Designing a minibinder against a bacterial DUF4276 family protein

Our target is a bacterial protein of the DUF4276 family. The site spans a helical stretch and neighbouring strands and loops, where arginines flank a patch of aromatic and small side chains.

Here is the target: MRLAVEDELSEHIPRRILSERDTRYDVTAVYRGRGFGYLRKHARAFNRSATAAPFLLLTDLDRSDCAPTLIAEWLGRPRHPDFLLRVAVREAEAWLLGDDSGLKAFFGARGGGRHDRPEELPDPKAELLRMAWSARRELQERLVRRDRRSGRLAQGPDYNGALGEFVARHWSVSAASSRCRSLRKLICALDGLEARHGSR

And here is our starting binder, 77 residues long: GLEELKRALESVPEDHRRKIVSAAEKFYENVELNPGGDKEIEERIYDYFEEIQKLLKKFEVSVNISHRVFDLLLPYL

Co-folded model of the target and the binder:
Amino acid sequence: MRLAVEDELSEHIPRRILSERDTRYDVTAVYRGRGFGYLRKHARAFNRSATAAPFLLLTDLDRSDCAPTLIAEWLGRPRHPDFLLRVAVREAEAWLLGDDSGLKAFFGARGGGRHDRPEELPDPKAELLRMAWSARRELQERLVRRDRRSGRLAQGPDYNGALGEFVARHWSVSAASSRCRSLRKLICALDGLEARHGSR
Amino acid sequence: GLEELKRALESVPEDHRRKIVSAAEKFYENVELNPGGDKEIEERIYDYFEEIQKLLKKFEVSVNISHRVFDLLLPYL
């Protein structure tokens, strides 16, 4: 399987999900540009190439209410069944917030929180940074910094590395999928892919 | 471009390689004809790109070679 993702964190998530499946799809290539524009530019090529091998594109929902519909318009043709175009609502950080126990274990007791409906958060990244501010010092220093100009919390110097470690080693896909509809849709898309190819 | 793609296909059997290279020649030809972004020519470029992908699958070209071909073509799309 080939991946198209916006950043390092967005790469760790599908890698972890695929690693847990009985039908093992090796990740053979990753197309990671400098954000959303790269994915939009090449979405037509990714779609056309799915005839050769499955291709998963994972992107965050834009602040536009029509983001999934707009992404489908990028293709110029119907989506190939093996081109899995998936959207995290409202961003991939929401899927991490869906695992309360995993985050509590990772951040420590003071850095934990409860998120019954993480996809309804206005800014999942901001919430994750708020929790990280109360985490044990080692993680706090990697994940979050206070912007000197605004006083607001921002990504720390090793944000993607620390969250990549969480996703790879601590994150419960089942706990997150119980709370995140967009994550369940990705899992269903993988189930469909496996059903089309796994019995052949 | 085309010469790099031919080199990437060196280990592919000659009869299979010839068919892939033929589609690639048409891909690059249409790229050169479309500096202005004509939609009809653009669609032909994507059609030849897809034909190359189908041939790579049909001939069971290795994953590593198929990715190299993809990476060589992608900048023109």
């Amino acid at each position: 399987m080939r991946l198209a993702v916006e950043d390092e964190l967005s790469e760790h998530i599908p890698r972890r999900i695929l690693s847990e499946r009985d039908t093992r799809y090796d990740v053979t290539a990753v197309y990671r540009g400098r954000g959303f524009g790269y994915l939009r530019k090449h979405a037509r090529a990714f779609n056309r190439s799915a005839t050769a091998a499955p291709f998963l594109l994972l992107t965050d929902l834009d602040r536009s209410d029509c983001a999934p519909t707009l992404i489908a318009e990028w293709l110029g043709r119907p989506r190939h069944p093996d081109f899995l175009l998936r959207v995290a609502v409202r961003e991939a950080e929401a899927w991490l917030l869906g695992d309360d126990s995993g985050l509590k274990a990772f951040f420590g007791a003071r850095g934990g929180g409860r998120h019954d409906r993480p996809e309804e958060l206005p800014d999942p990244k901001a919430e994750l940074l708020r929790m990280a501010w109360s985490a044990r010092r080692e993680l706090q220093e990697r994940l979050v910094r206070r912007d000197r100009r605004s006083g607001r919390l921002a990504q720390g110097p090793d944000y993607n590395g620390a969250l990549g470690e969480f996703v790879a080693r601590h994150w419960s896909v089942s706990a997150a999928s119980s709370r995140c509809r967009s994550l369940r849709k990705l899992i269903c898309a993988l189930d469909g892919l496996e059903a089309r190819h796994g019995s052949r | 471009g085309l010469e790099e793609l031919k080199r990437a296909l060196e280990s592919v059997p000659e009869d299979h390689r010839r068919k892939i290279v033929s589609a690639a020649e048409k891909f690059y030809e249409n790229v050169e004809l479309n500096p202005g972004g004509d939609k009809e020519i653009e669609e032909r470029i994507y059609d030849y790109f897809e034909e190359i992908q189908k041939l790579l699958k049909k001939f069971e070209v290795s994953v590593n070679i198929s990715h190299r071909v993809f990476d060589l073509l992608l900048p023109y799309l």

The binder's helix 3 lies along the target's helical stretch, with acidic residues facing target Arg44, Arg48 and Arg77. Its helix 4 reaches across to the strands, near target Arg2 and Tyr31. Nothing here is measured in a lab: the structures are predicted, and every effect is judged from the computed interface. Each candidate makes one or two swaps in the best binder so far, which we call the reference.

1. We begin with Y46Q and F70I, and the candidate scores far below the reference. Binder Tyr46, on helix 3, lies against target Arg44, Ala45 and Arg48, while Phe70, on helix 4, nestles among target Tyr31, Phe46, Ser49 and Phe55. With both rings gone, the binder cannot be placed reliably. Either loss could be responsible.

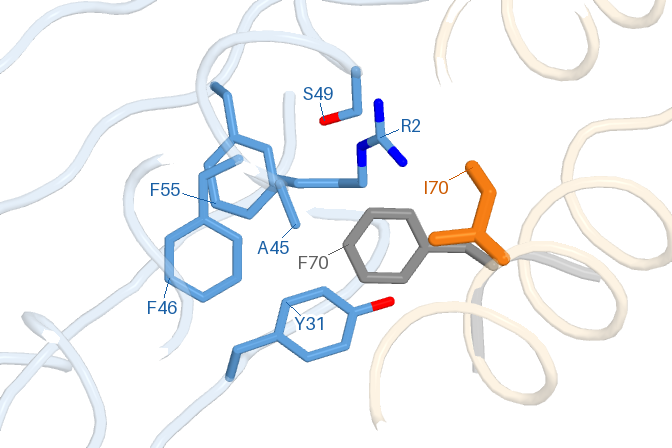
F70I is overlaid on the reference pose near target Tyr31, Phe46 and Phe55, with the old side chain gray, the new one orange and target residues blue. Dashes in these pictures mark polar contacts in a single prediction; only those that persist from model to model count as bonds in the text.

2. Next come L74E and L77V, and computed binding goes down sharply. Binder Leu74, on helix 4, covers target Tyr31 and His42, and the terminal Leu77 touches target Ala45. The candidate has no trustworthy pose. A charge against those rings may be costly, but we can't separate the swaps.

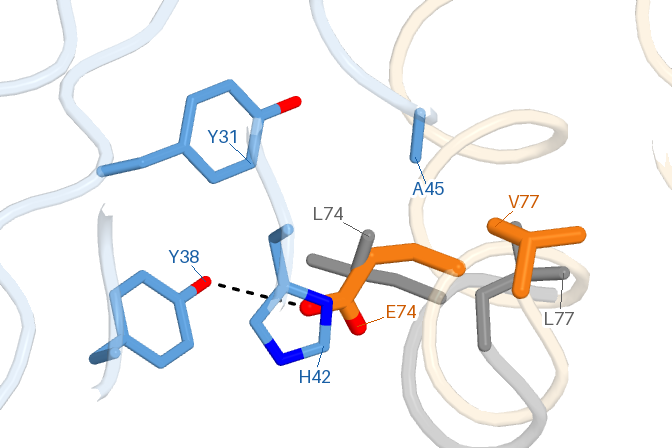
L74E and L77V appear beside target Tyr31, Tyr38, His42 and Ala45.

3. With H67E and D71E, both on helix 4, the candidate scores above the reference. Binder His67 rests against target Arg2 and hydrogen-bonds to target Thr28. Glu67 keeps a bond to that threonine, adding a salt bridge to target Arg2 and a hydrogen bond to target Tyr31. Binder position 71, meanwhile, loses its own bond to that tyrosine. The new polar contacts may help, though neither swap is tested alone. Both carry forward.

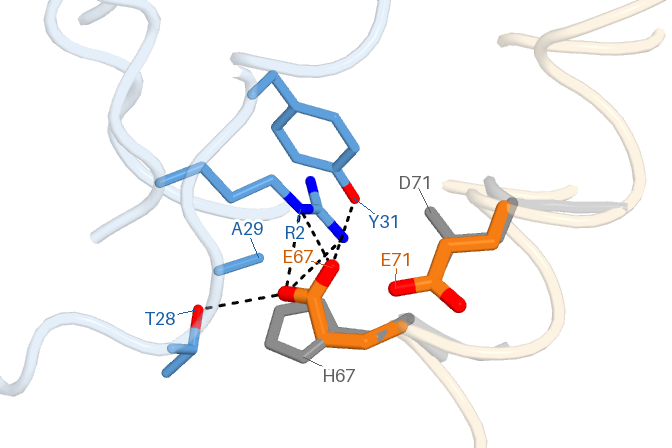
H67E and D71E are shown with target Arg2, Thr28, Ala29 and Tyr31.

4. Now take E67F alone. Computed binding goes down steeply, and no dependable pose emerges. Phenylalanine can make neither the glutamate's salt bridge nor its hydrogen bonds, which suggests that this spot wants a polar group.

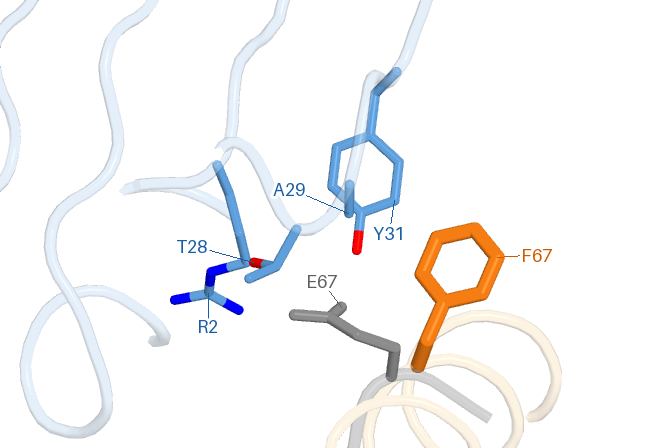
E67F is seen near target Arg2, Thr28 and Tyr31.

5. This candidate combines Q53F and N64E, and computed binding goes up. On helix 3, binder Gln53 touches target Ser49, whereas Phe53 also reaches target Ala52. Position 64, on helix 4, has no lasting contact either way. Elsewhere, binder Phe70 trades target Arg2 for Ala45, Glu67 loses its bond to target Thr28, and Leu74 leaves target Tyr31. The added ring's packing is a plausible, unproven cause. We keep both swaps.

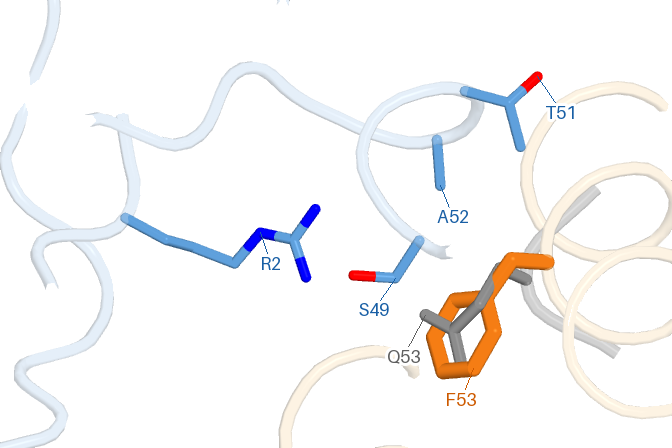
Q53F is drawn with target Ser49, Thr51 and Ala52.

6. E50D with E71I scores far below the reference. Binder Glu50, on helix 3, lies along target Arg48 and forms a salt bridge with it, while Glu71 only grazes target Tyr31. Aspartate keeps the charge with less reach, which might matter, but without a reliable pose we can't assign blame.

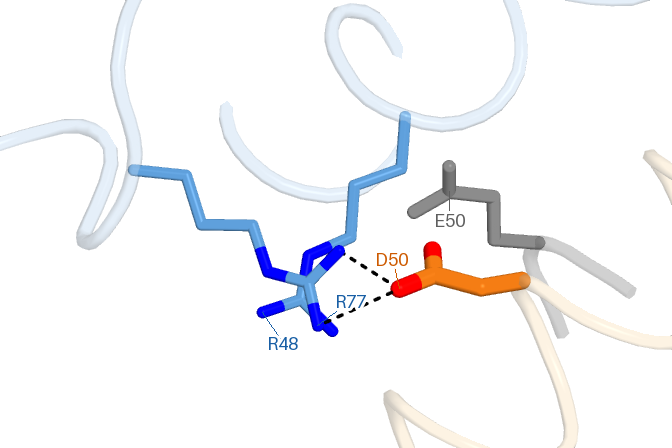
E50D appears with target Arg48 and Arg77.

7. We turn to V63L and L77E, where computed binding goes down a long way. Binder Val63, on helix 4, sits against target Thr28, and Leu77 now just brushes target Ala45. The candidate's placement is uncertain, and those modest contacts don't explain so large a drop.

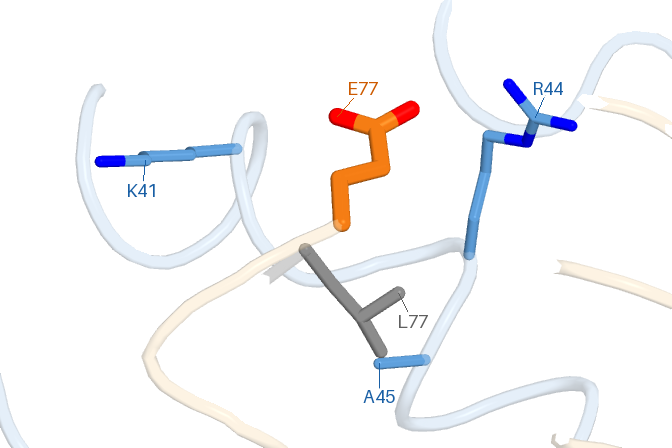
L77E is overlaid on the reference pose beside target Lys41, Arg44 and Ala45.

8. What about P35E? It scores about level with the reference. Neither proline nor glutamate in this binder loop makes sustained contact with the target, and we stay with proline.

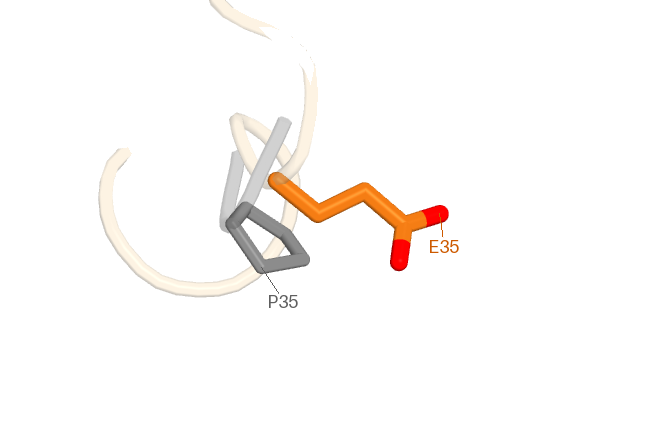
P35E is shown with no target residue close enough to draw.

9. With E67A, the candidate scores far below the reference. Alanine only skims target Ala29 and Tyr31, giving up the glutamate's salt bridge and hydrogen bond. Binder Lys54 also comes away from target Thr51. A methyl group seems to offer too little here.

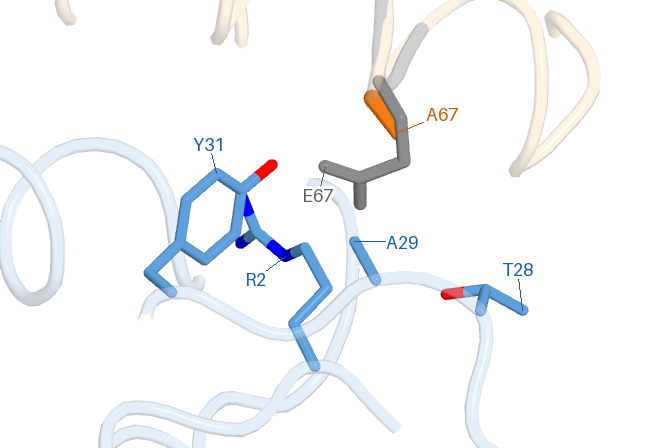
E67A is pictured with target Arg2, Ala29 and Tyr31.

10. Pair E50L with L74S, and computed binding goes down heavily. Leucine cannot make binder Glu50's salt bridge to target Arg48, and serine offers less surface than Leu74 to target His42. Either could matter, and there is no credible pose to inspect.

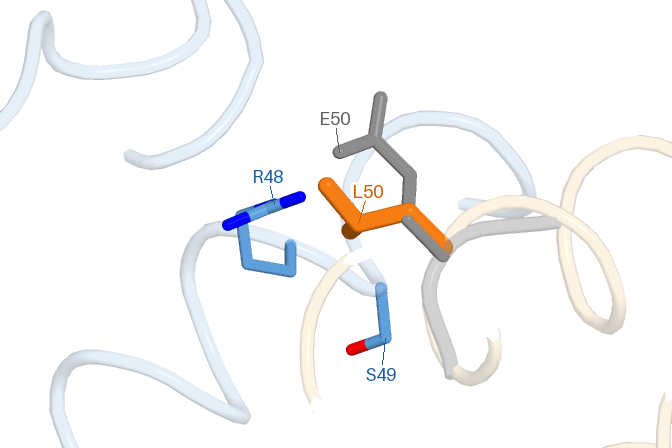
E50L is laid onto the reference pose near target Arg48 and Ser49.

11. The single swap V63Q leaves computed binding essentially unchanged. Glutamine leans on target Thr28 as valine does, so this position appears to have some latitude. The reference keeps valine.

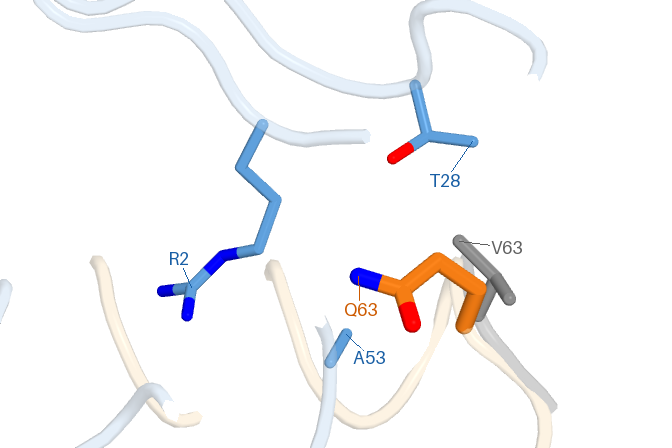
V63Q is shown beside target Arg2, Thr28 and Ala53.

12. Y46S and F70Y together score far below the reference. Serine removes the binder ring lying against target Arg44 and Arg48, while tyrosine adds a hydroxyl where Phe70 meets the target's aromatic patch. Lost packing or a poorly accommodated hydroxyl could explain why the binder finds no convincing position.

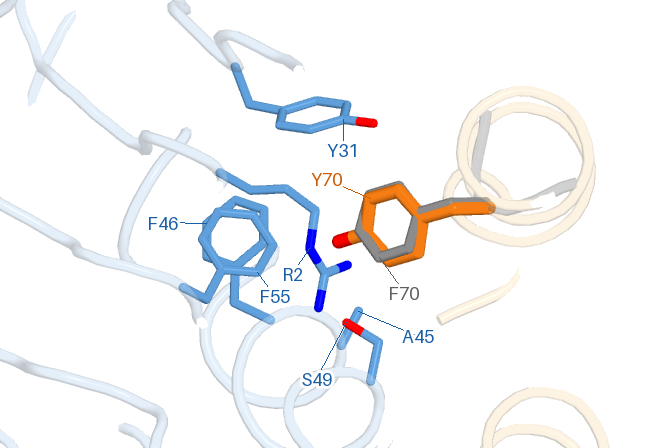
F70Y is superimposed on the reference pose among target Tyr31, Phe46 and Phe55.

13. Now consider E67Y, which scores below the reference. Tyrosine contacts target Arg2, Thr28 and Ala53 and hydrogen-bonds to the threonine, but the salt bridge is gone. Among other shifts, binder Val63 loses target Thr28, and Glu71 takes over the bond to target Tyr31. The hydroxyl may be why this ring costs less than phenylalanine does.

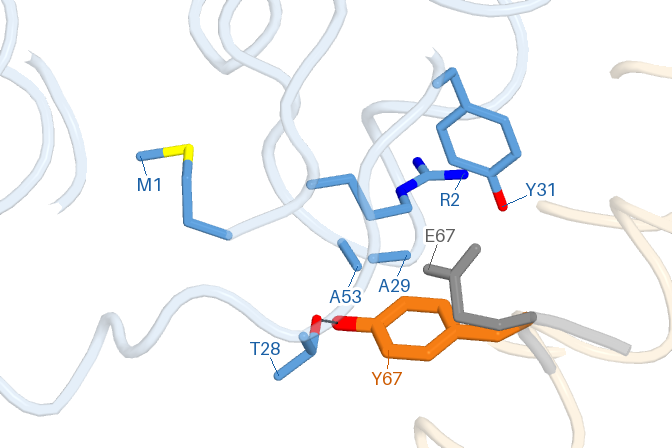
E67Y appears among target Arg2, Thr28, Tyr31 and Ala53.

14. With D47Y and E50K, computed binding goes down sharply. Both original binder residues form salt bridges from helix 3 to target Arg48. Removing them and offering that arginine a positive lysine probably spoils the charge match, although the new pose is too uncertain to show it.

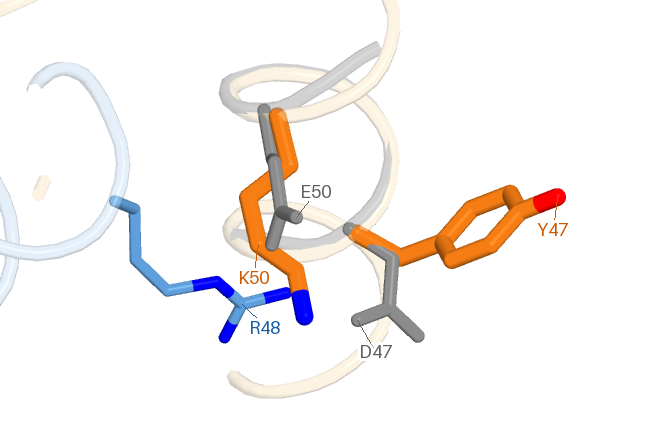
D47Y and E50K are overlaid on the reference pose beside target Arg48.

15. The candidate carrying K57T and E71I scores far below the reference. Binder Lys57, on helix 3, reaches target Ala52, which threonine may be too short to do. No reliable pose results. E71I also features in candidate 6, but again with a partner, so its own effect is unknown.

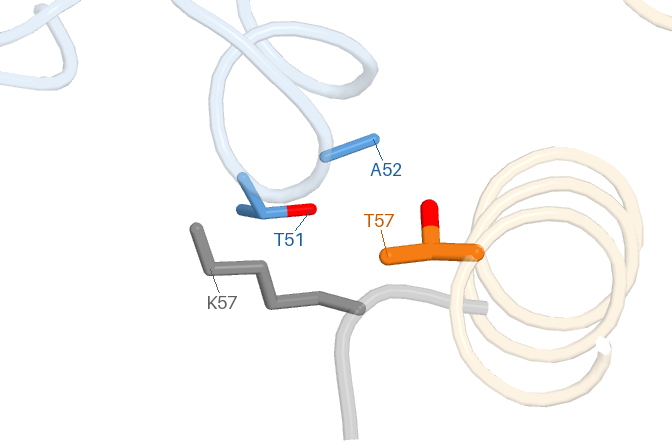
K57T is drawn with target Thr51 and Ala52.

16. Then come E50Y and E71F, and computed binding goes down steeply. Two binder acids become bulky rings, one facing target Arg48 and one near target Tyr31, and the prediction settles on no clear arrangement. Losing Glu50's salt bridge is one possible cause.

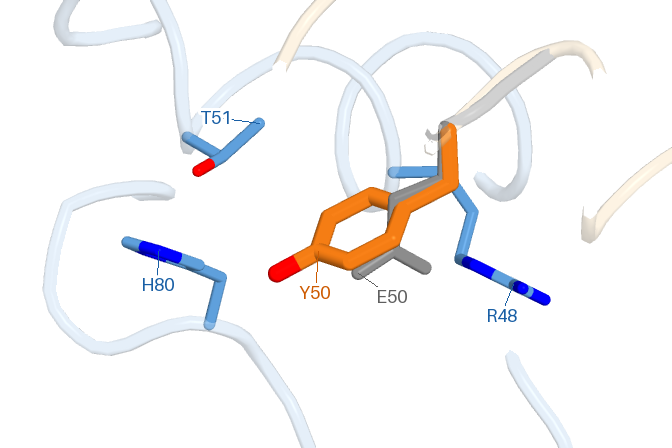
E50Y is placed on the reference pose near target Arg48, Thr51 and His80.

17. With E67N alone, the candidate scores above the reference. Asparagine still touches target Arg2, without a salt bridge, and hydrogen-bonds to both the backbone and side chain of target Thr28. Binder Glu71 picks up the bond to target Tyr31. So a negative charge is dispensable here, and a compact side chain with well-placed hydrogen bonds seems to matter more. This becomes the reference.

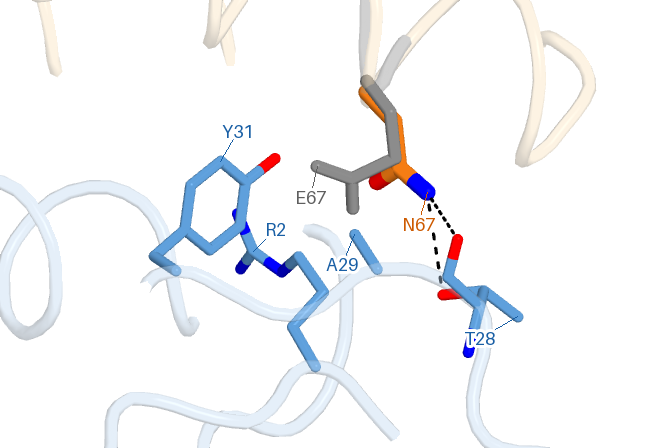
E67N is shown with target Arg2, Thr28, Ala29 and Tyr31.

18. Combine F49H with L74E, and computed binding goes down a long way. Binder Phe49, on helix 3, spans target Ala45, Arg48 and Ser49, but histidine keeps only the alanine. Glu74 still touches target His42 and adds a hydrogen bond to target Tyr38, while binder Lys54 loses target Thr51. The new bond apparently cannot make up for reduced hydrophobic packing, though either swap could dominate.

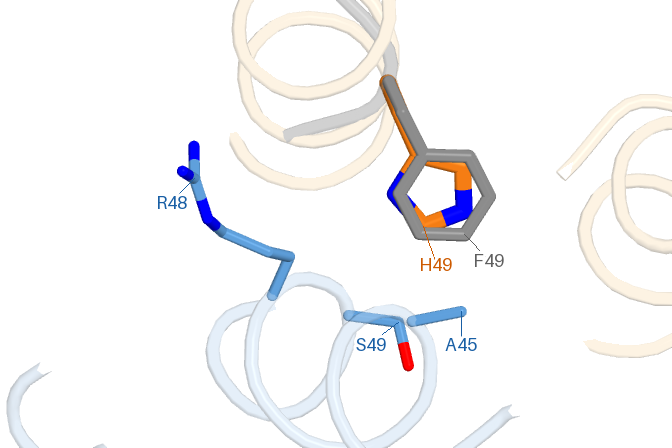
F49H appears beside target Ala45, Arg48 and Ser49.

The best design is therefore candidate 17, which scores far above the start and has a confidently predicted interface. Its net swaps are Q53F, N64E, H67N and D71E.

Here is its sequence: GLEELKRALESVPEDHRRKIVSAAEKFYENVELNPGGDKEIEERIYDYFEEIFKLLKKFEVSVEISNRVFELLLPYL

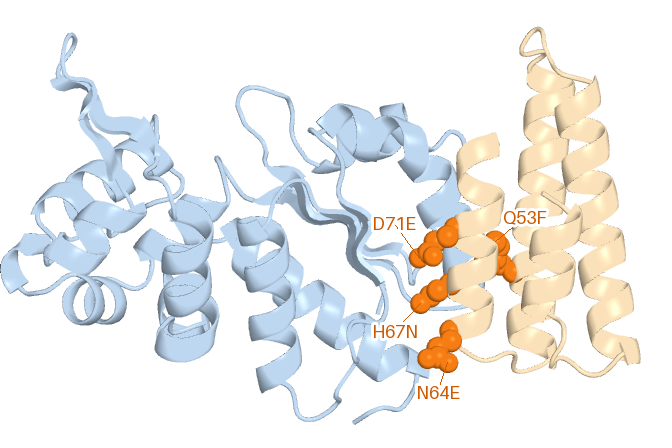
The final complex shows the target in pale blue, the binder in pale orange and the side chains changed from the start as orange spheres.

So what does this target want? On binder helix 3, the predictions favor acids at 42, 43, 47 and 50, facing target Arg44, Arg48 and Arg77, although the first two are never varied. They favor aromatic rings at 46, 49 and 53 along the target's helix. On helix 4, they favor Phe70 in the aromatic patch and Leu74 against target His42. These preferences rest on contacts and paired swaps, so individual contributions remain uncertain.

The clearest evidence concerns binder position 67, where the predictions favor asparagine bonding to target Thr28, alongside Glu71 bonding to target Tyr31. Glutamate is the runner-up at 67, while alanine, phenylalanine and tyrosine all lower computed binding. Beyond that position, the predictions argue against stripping the acids around target Arg48, or making the binder's hydrophobic contacts at 46, 49, 70 and 74 smaller or more polar.